The target was the BppU N-terminal domain-containing protein.

Target sequence: MASISNLFVDQGSDFNITVSLTDATDSALNLASTTFLGQVRKSHGSNTVKATFNTSNDGVGGNLTLNLTDTQTAALESGRYVYDVIQTASDGIKTRLIEGQLIVTPSVSRS

Starting minibinder: SKNLRIRIYNSPAQNYLYKLMKEKGFSQALANKLVFKAFRKFSSSEELYNEFLERFIEIIEKNFKDISEKDEEKIEKLFDEFLEEFEKKYLQ

This is the structural model for those sequences.
Amino acid sequence: MASISNLFVDQGSDFNITVSLTDATDSALNLASTTFLGQVRKSHGSNTVKATFNTSNDGVGGNLTLNLTDTQTAALESGRYVYDVIQTASDGIKTRLIEGQLIVTPSVSRS
Amino acid sequence: SKNLRIRIYNSPAQNYLYKLMKEKGFSQALANKLVFKAFRKFSSSEELYNEFLERFIEIIEKNFKDISEKDEEKIEKLFDEFLEEFEKKYLQ
């Protein structure tokens, strides 16, 4: 079952979160040979991807970074979005790891 | 996934560390590497994780004035040495 986490993104700023994946014994899951897809859309039914997370992981360490660059967050209009992150294992099995709302807060100072 | 546990920290200190390292000319990959080390080490305490990062930010500011002082071996050594010192202080 996916973890639910609402994300708060400052428009025009880099966004980074770190996700740790462990088994029930708190042992890190090996992320080598796995891939991650995280998409942001206005609604679950929307055909338009508003942003795609950049991902990086440390393999045997079981840690995943989800990133949106300042250019990506600047291109997102302020408001509420939905997102999820899907892992594809080496055998092709897909698992939704995280889902929730992504809230883009507008900048007051602009340049 | 069966038996999967997920831990997430959405930390202002972490956000600032990424910004600061970018300003000093360090890559996202290096920043991720350092964050991953801290994230593993302080898996039981978000408060200690944040305190560690806040103090490491100060070390970066003192040792890297601008991009011209970028030195990846130096920042990794400073990180590892400080992580070891921090652990000894808070685990003993």

All structures and binding effects described here were computed, not measured.

## Round 1: A strand and two helices

The binder variant Arg5Glu+Asn15Trp+Arg40Phe was predicted to be strongly affinity-lowering. In the parent, the starting design, Arg5 on the strand and Arg40 on helix 2 formed salt bridges with target Asp26 and Asp58, respectively, while Asn15 on helix 1 only grazed target Asn16. The variant could not be placed reliably, but losing both bridges and bringing a negative charge toward an aspartate were plausible causes.

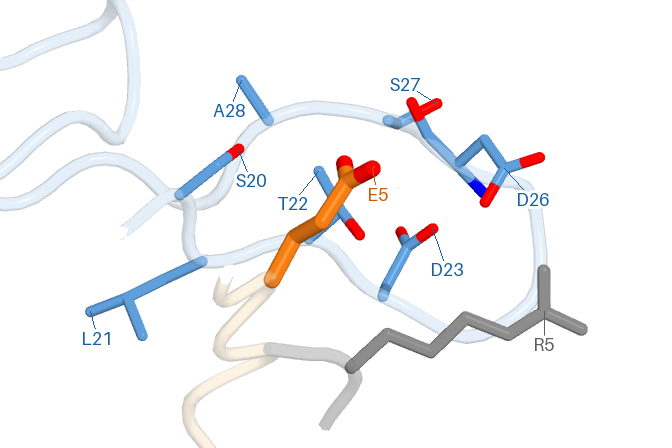
Arg5Glu overlaid on the parent's pose, with the old side chain gray, the new one orange and target residues, including Thr22, Asp23 and Asp26, blue. Dashes in these pictures mark polar contacts in a single prediction; a bond that most other predictions lack is treated as absent in the text.

## Round 2: Two basic residues

In the prediction, Arg7Gly+Lys22Glu performed far worse than the parent. Binder Arg7 had paired its backbone with target Ser20, and Lys22 on helix 1 had bridged target Asp14 and Asp70. Again, no trustworthy pose emerged. Glycine tends to destabilize strands, and glutamate would probably repel those aspartates, so either mutation could have been responsible.

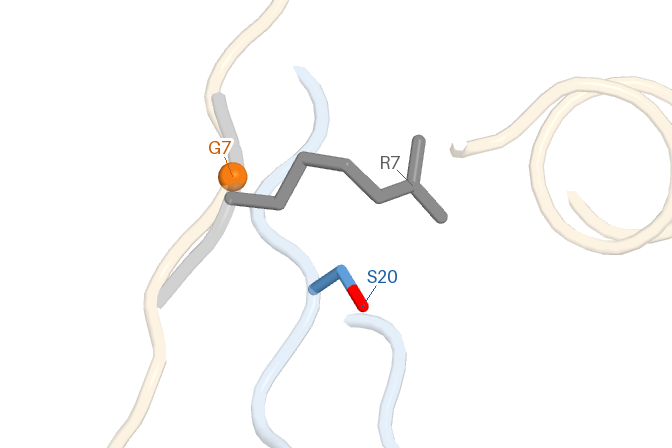
Arg7Gly beside target Ser20.

## Round 3: Asparagine in, asparagine out

According to the structural model, Arg5Asn+Asn32Leu sharply decreased binding. Binder Asn5 kept the backbone pairing with target Thr22 but lost the salt bridge to target Asp26, which binder Arg7 picked up. On helix 2, Leu32 still rested against target Thr65, without asparagine's hydrogen bond. These polar losses may have mattered, and the starting design remained the parent.

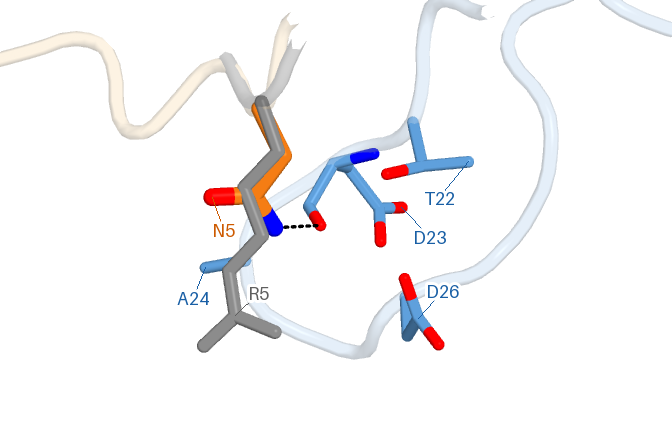
Arg5Asn with target Thr22, Asp23, Ala24 and Asp26.

## Round 4: Arginines in the loops

With Leu4Arg+Ser43Arg, the binder was predicted to bind more tightly. Leu4 had lain against target Leu21 and Leu29; arginine there touched target Leu29 and Leu97 and hydrogen-bonded to target Gln87. Binder Ser43 had no lasting contact, whereas Arg43 reached the backbone of target Gly61.

Arginine can lay its hydrocarbon stem against leucines while its tip donates hydrogen bonds. That reach may have helped at either site, and both mutations were carried forward.

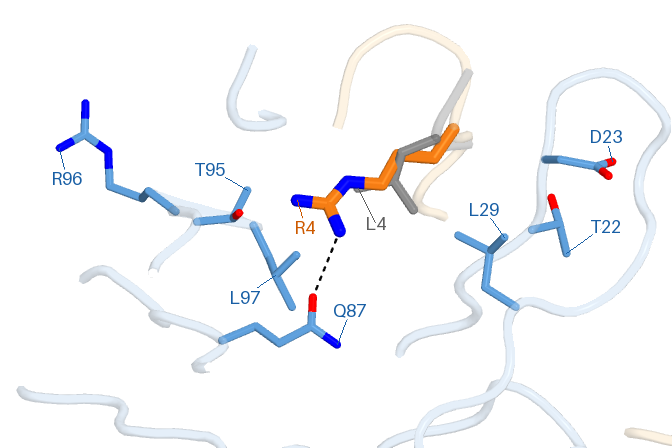
Leu4Arg among target residues including Leu29, Gln87, Thr95 and Leu97.

## Round 5: Proline, phenylalanine and glycine

With Asn3Pro+Leu30Phe+Asp66Gly, the binder's modelled hold loosened greatly. Proline, which has no backbone NH, removed the hydrogen bond between binder loop position 3 and target Ala24. Binder positions 30, in helix 2, and 66, in a loop, had no stable target contact before or after. The contacts alone hardly explained so large a drop.

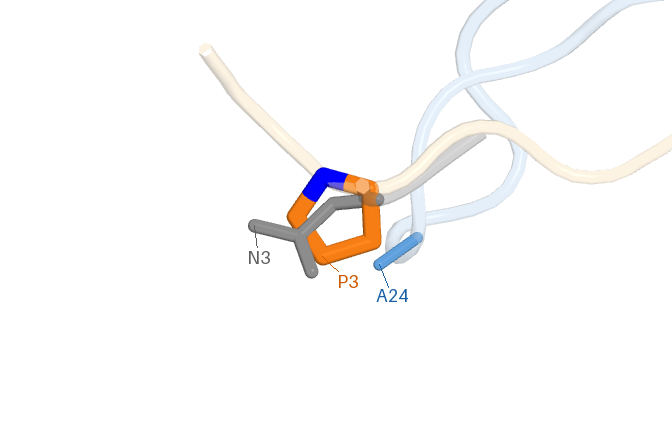
Asn3Pro next to target Ala24.

## Round 6: Along helix 1

Between the parent and Asn15Glu+Tyr18Phe+Lys22Arg, the better predicted binder was the parent, by a wide margin. Yet Phe18 still leaned on target Asn16, Glu15 gained a hydrogen bond to that residue's backbone, and Arg22 kept the bridges to target Asp14 and Asp70. The contacts offered no explanation, though the missing tyrosine hydroxyl or extra negative charge near an acidic patch might have contributed.

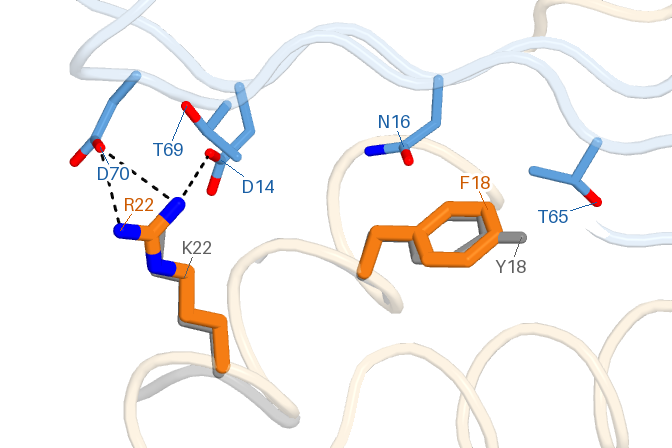
Lys22Arg and Tyr18Phe with target residues including Asp14, Asn16 and Asp70.

## Round 7: A charge and a hydroxyl

Arg7Glu+Tyr18Phe was computed to lower affinity substantially. Binder Glu7 preserved the backbone pairing with target Ser20 but gave up the salt bridge to target Asp26, while Phe18 stayed against target Asn16. Charge reversal was one possible cause, but Tyr18Phe had now appeared in two large setbacks.

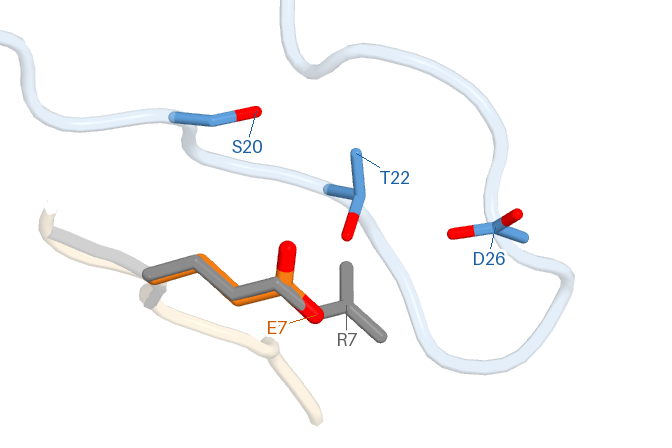
Arg7Glu with target Ser20, Thr22 and Asp26.

## Round 8: Helix 2 and beyond

Phe39Val+Ser44Lys+Glu87Ala was predicted to outperform the parent. On helix 2, Phe39 had touched target Ser20 and Asn63; the smaller valine kept only the latter. Binder Tyr9 now settled against target Ser20, Phe36 against target Thr18, and Arg43 against target Thr22.

Removing the ring may have let its neighbors fit better. Binder positions 44 and 87 made no persistent contact, but their mutations raised the net charge, which might suit this aspartate-rich site. All three entered the new parent.

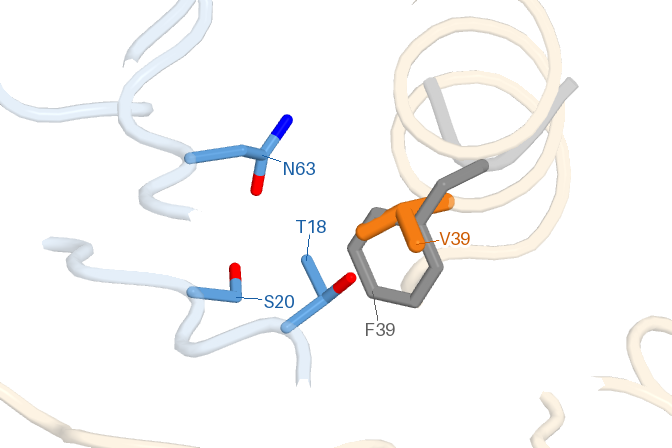
Phe39Val with target Thr18, Ser20 and Asn63.

## Round 9: Aliphatic side chains on helix 1

In the model, Gln14Leu+Leu20Val left binding essentially unaffected. Binder Gln14 had only brushed target Asn16, Ile17 and Thr18, whereas leucine packed against that isoleucine. Binder position 20 had no steady partner in either form. The added hydrophobic contact brought no evident gain, so the parent stayed.

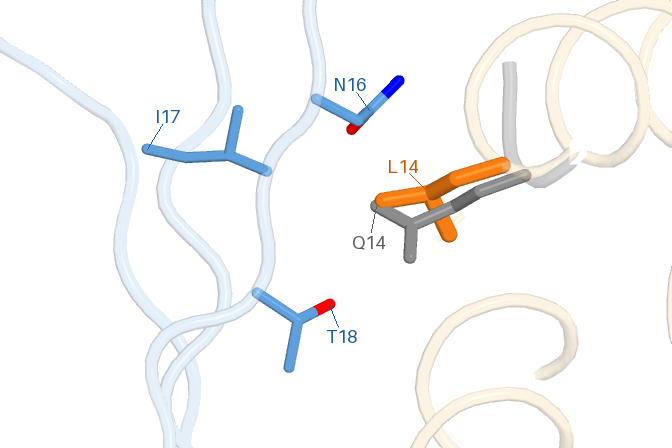
Gln14Leu beside target Asn16, Ile17 and Thr18.

## Round 10: The first loop and helix 2

With Asn3Pro+Arg40Ser, the binder was expected to bind about as tightly as the parent. Pro3 lost the backbone hydrogen bond to target Ala24, and Ser40 traded the salt bridge with target Asp58 for a hydrogen bond to target Asn63. Binder Arg43 also bonded to that asparagine, so the new contacts may have offset the losses. Neither mutation was kept.

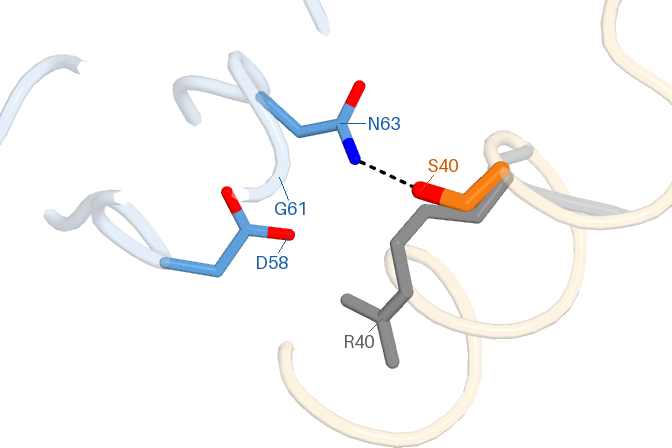
Arg40Ser with target Asp58, Gly61 and Asn63.

## Round 11: Leucine and serine together

With Gln14Leu+Arg40Ser, the predicted hold on the target was about unchanged. Binder Leu14 again met target Ile17, and Ser40 again bonded to target Asn63 in place of the bridge to target Asp58. That bridge looked replaceable, at least with binder Arg43 nearby. The parent was retained.

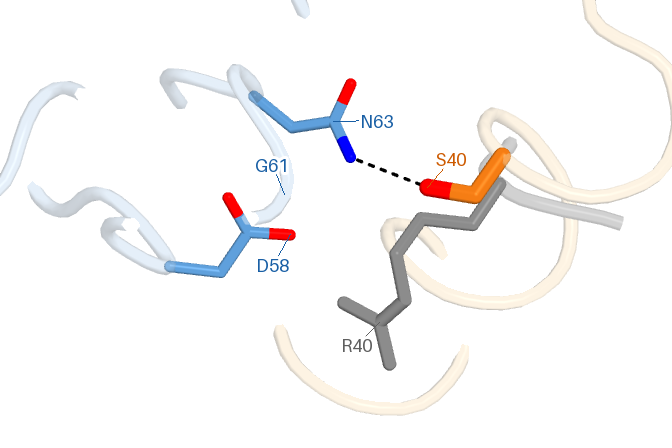
Arg40Ser in this variant, near target Asp58, Gly61 and Asn63.

## Round 12: Two loop positions

Of the parent and Asp66Gly+Ser68Lys, neither was clearly the better predicted binder, and the parent stayed. These binder loop positions made no sustained target contact before or after. Both mutations raised the net charge, suggesting that more positive charge alone was not enough to help.

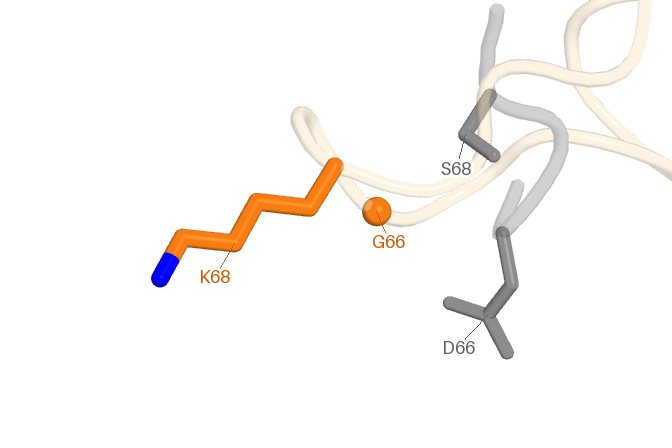
Asp66Gly and Ser68Lys, with no target residue close enough to be drawn.

## Round 13: The strand and helix 2

Arg7Glu+Asn32Ser was predicted to be roughly affinity-preserving and was not adopted. Binder Glu7 lost the bridge to target Asp26 but stayed paired with target Ser20. Ser32 replaced packing against target Thr65 with a hydrogen bond. This shifted suspicion for round 7 toward Tyr18Phe, although the parent differed and Ser32 might have compensated here.

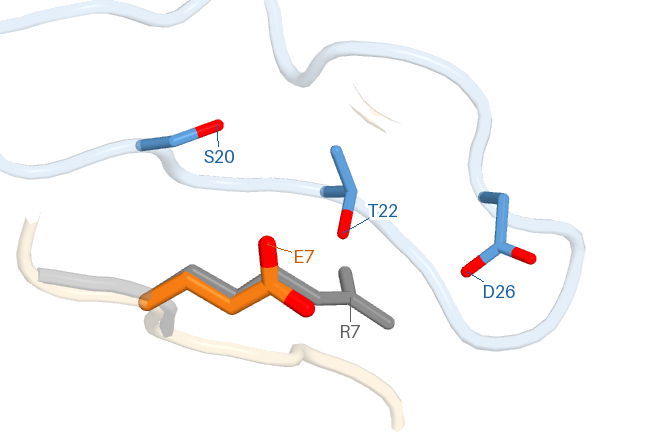
Arg7Glu near target Ser20, Thr22 and Asp26.

## Round 14: Serine and histidine

Against the target, Arg5Ser+Tyr18His performed far worse than the parent in the prediction. Binder Ser5 retained the backbone pairing with target Thr22 but lost arginine's contacts with target Ala24 and Asp26. His18 still touched target Asn16, yet binder Gln28 lost its hydrogen bond to that residue. Serine probably lacked the necessary reach and charge, though histidine may have shared the blame.

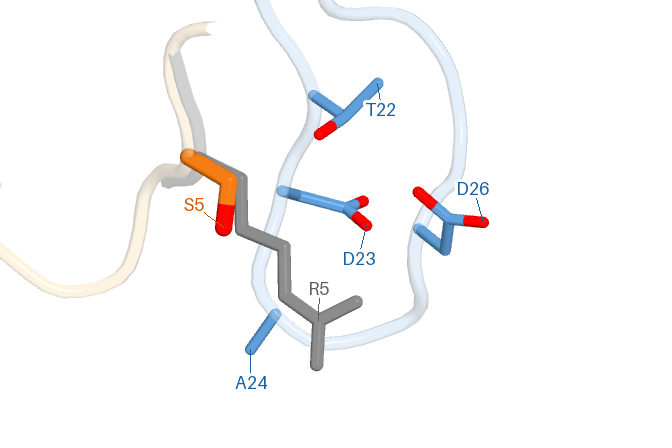
Arg5Ser with target Thr22, Asp23, Ala24 and Asp26.

## Round 15: Two loops and helix 4

According to the model, Asn3Pro+Asp66Gly+Glu84Lys left binding much as it was, and the parent stood. Pro3 again gave up the backbone bond to target Ala24, while binder positions 66 and 84 stayed out of steady contact. Since the first two mutations were tolerated here, Leu30Phe became the likeliest culprit in round 5, perhaps by disturbing the binder's own packing. The different parent left that uncertain.

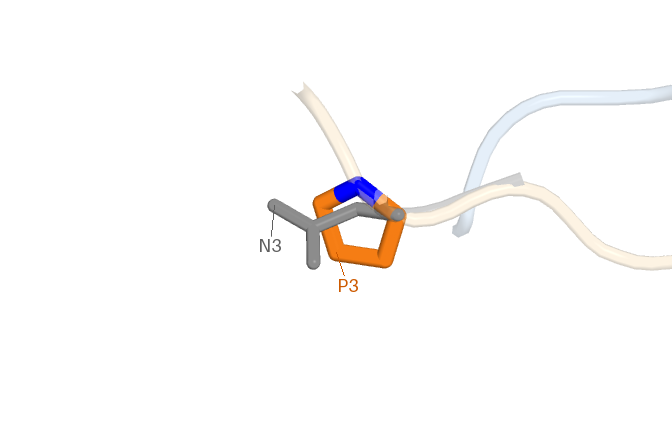
Asn3Pro, with no target residue near enough to show.

## Round 16: Two serines

With Arg5Ser+Tyr18Ser, the binder was predicted to bind less tightly. Ser5 again kept only the backbone pairing with target Thr22, and Ser18 merely skimmed target Asp14 and Asn16. The drop was smaller than with histidine in round 14, so simply having a ring at binder position 18 did not appear to be what mattered.

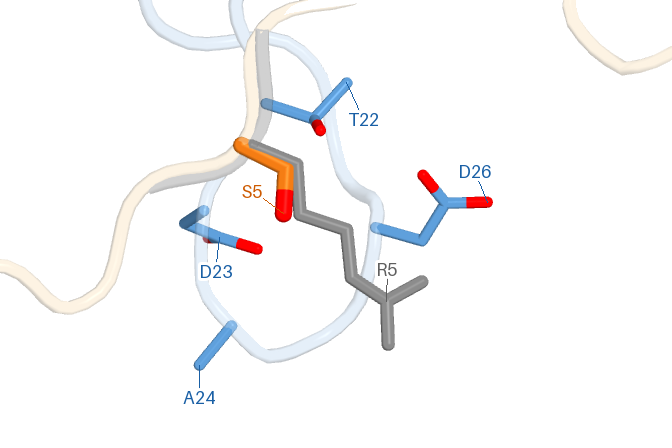
Arg5Ser in this variant, beside target Thr22, Asp23, Ala24 and Asp26.

## Round 17: Helix 2 and the following loop

With Val35Ile+Phe36Leu+Arg43Phe, the computed hold loosened markedly. Binder Phe36 had spread across target Thr18, Asn57, Asp58, Asn63, Leu64 and Thr65; leucine reached only target Asp58 and Asn63. Phe43 lay against target Asp26 but could not replace arginine's hydrogen bonds to target Ser20 and Gly61. Binder position 35 scarcely met target Thr18 either way, making the other two mutations the likelier causes.

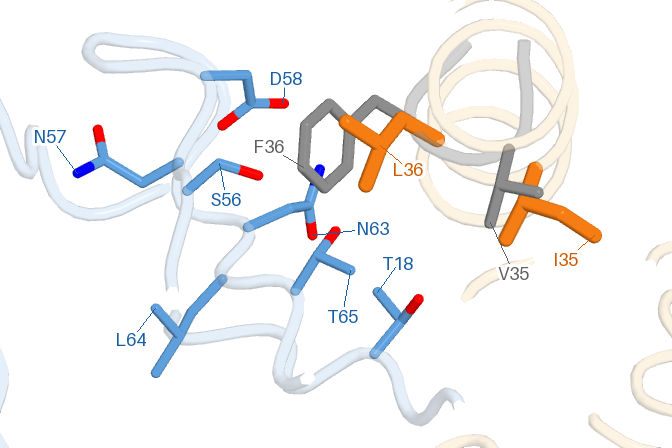
Phe36Leu and Val35Ile with target residues including Thr18, Asp58, Asn63 and Thr65.

## Round 18: Around the strand's end

Between the parent and Tyr9Phe+Asn10Tyr+Gln14Leu, the better predicted binder was the parent. Phe9 kept the backbone pairing with target Thr18, Tyr10 extended its packing from target Ile17 to target Leu7, and Leu14 met target Ile17. Meanwhile, binder Arg5 and Lys22 lost packing against target Ala24 and Asp14, respectively. Gln14Leu had been tolerated twice, so the aromatic substitutions were the more probable cause, despite their added contacts.

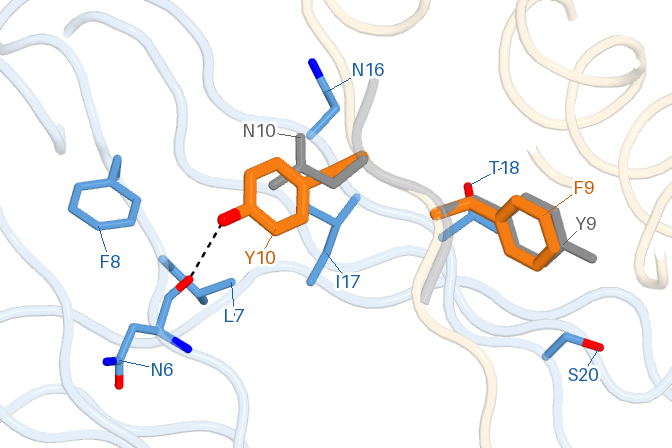
Asn10Tyr and Tyr9Phe with target residues including Leu7, Ile17, Thr18 and Ser20.

## What the predictions favored

The best design came from round 8. It carried Leu4Arg+Phe39Val+Ser43Arg+Ser44Lys+Glu87Ala and was predicted to bind far better than the start, with a confidently modelled interface.

Final sequence: SKNRRIRIYNSPAQNYLYKLMKEKGFSQALANKLVFKAVRKFRKSEELYNEFLERFIEIIEKNFKDISEKDEEKIEKLFDEFLEEFAKKYLQ

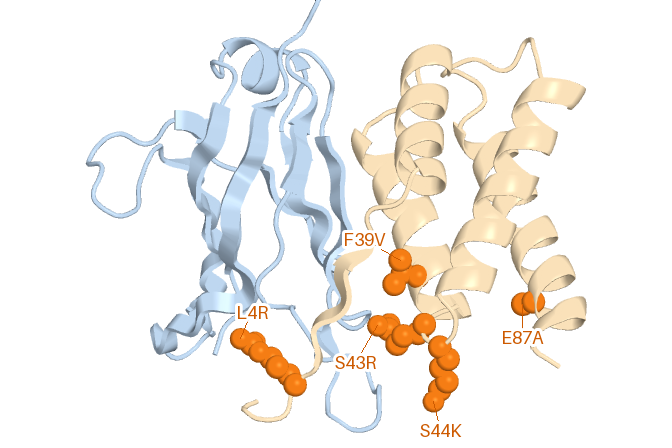
The final complex, with the target pale blue, the binder pale orange and side chains that differ from the start as orange spheres.

The predictions favored a binder strand whose residues 5, 7 and 9 paired backbones with target Thr22, Ser20 and Thr18, with hydrophobic Ile6 and Ile8 packing alongside. Around it, they favored long, basic side chains: Arg5 facing target Asp26, Lys22 facing target Asp14 and Asp70, and arginines at loop positions 4 and 43 supplying both packing and hydrogen bonds. On the helices, the preferred arrangement had Tyr18 against target Asn16, the broad ring of Phe36 over the patch around target Asn63, and a smaller valine at position 39.

Every variant that replaced binder Arg5, Tyr18, Lys22 or Phe36 fared worse, as did those with phenylalanine at 9, 30 or 43 or tyrosine at 10. These were the main changes to avoid, though none was tested alone. Binder positions 3, 14, 40 and 66 were more forgiving, but neither extra hydrophobic contact nor distant positive charge reliably improved predicted binding.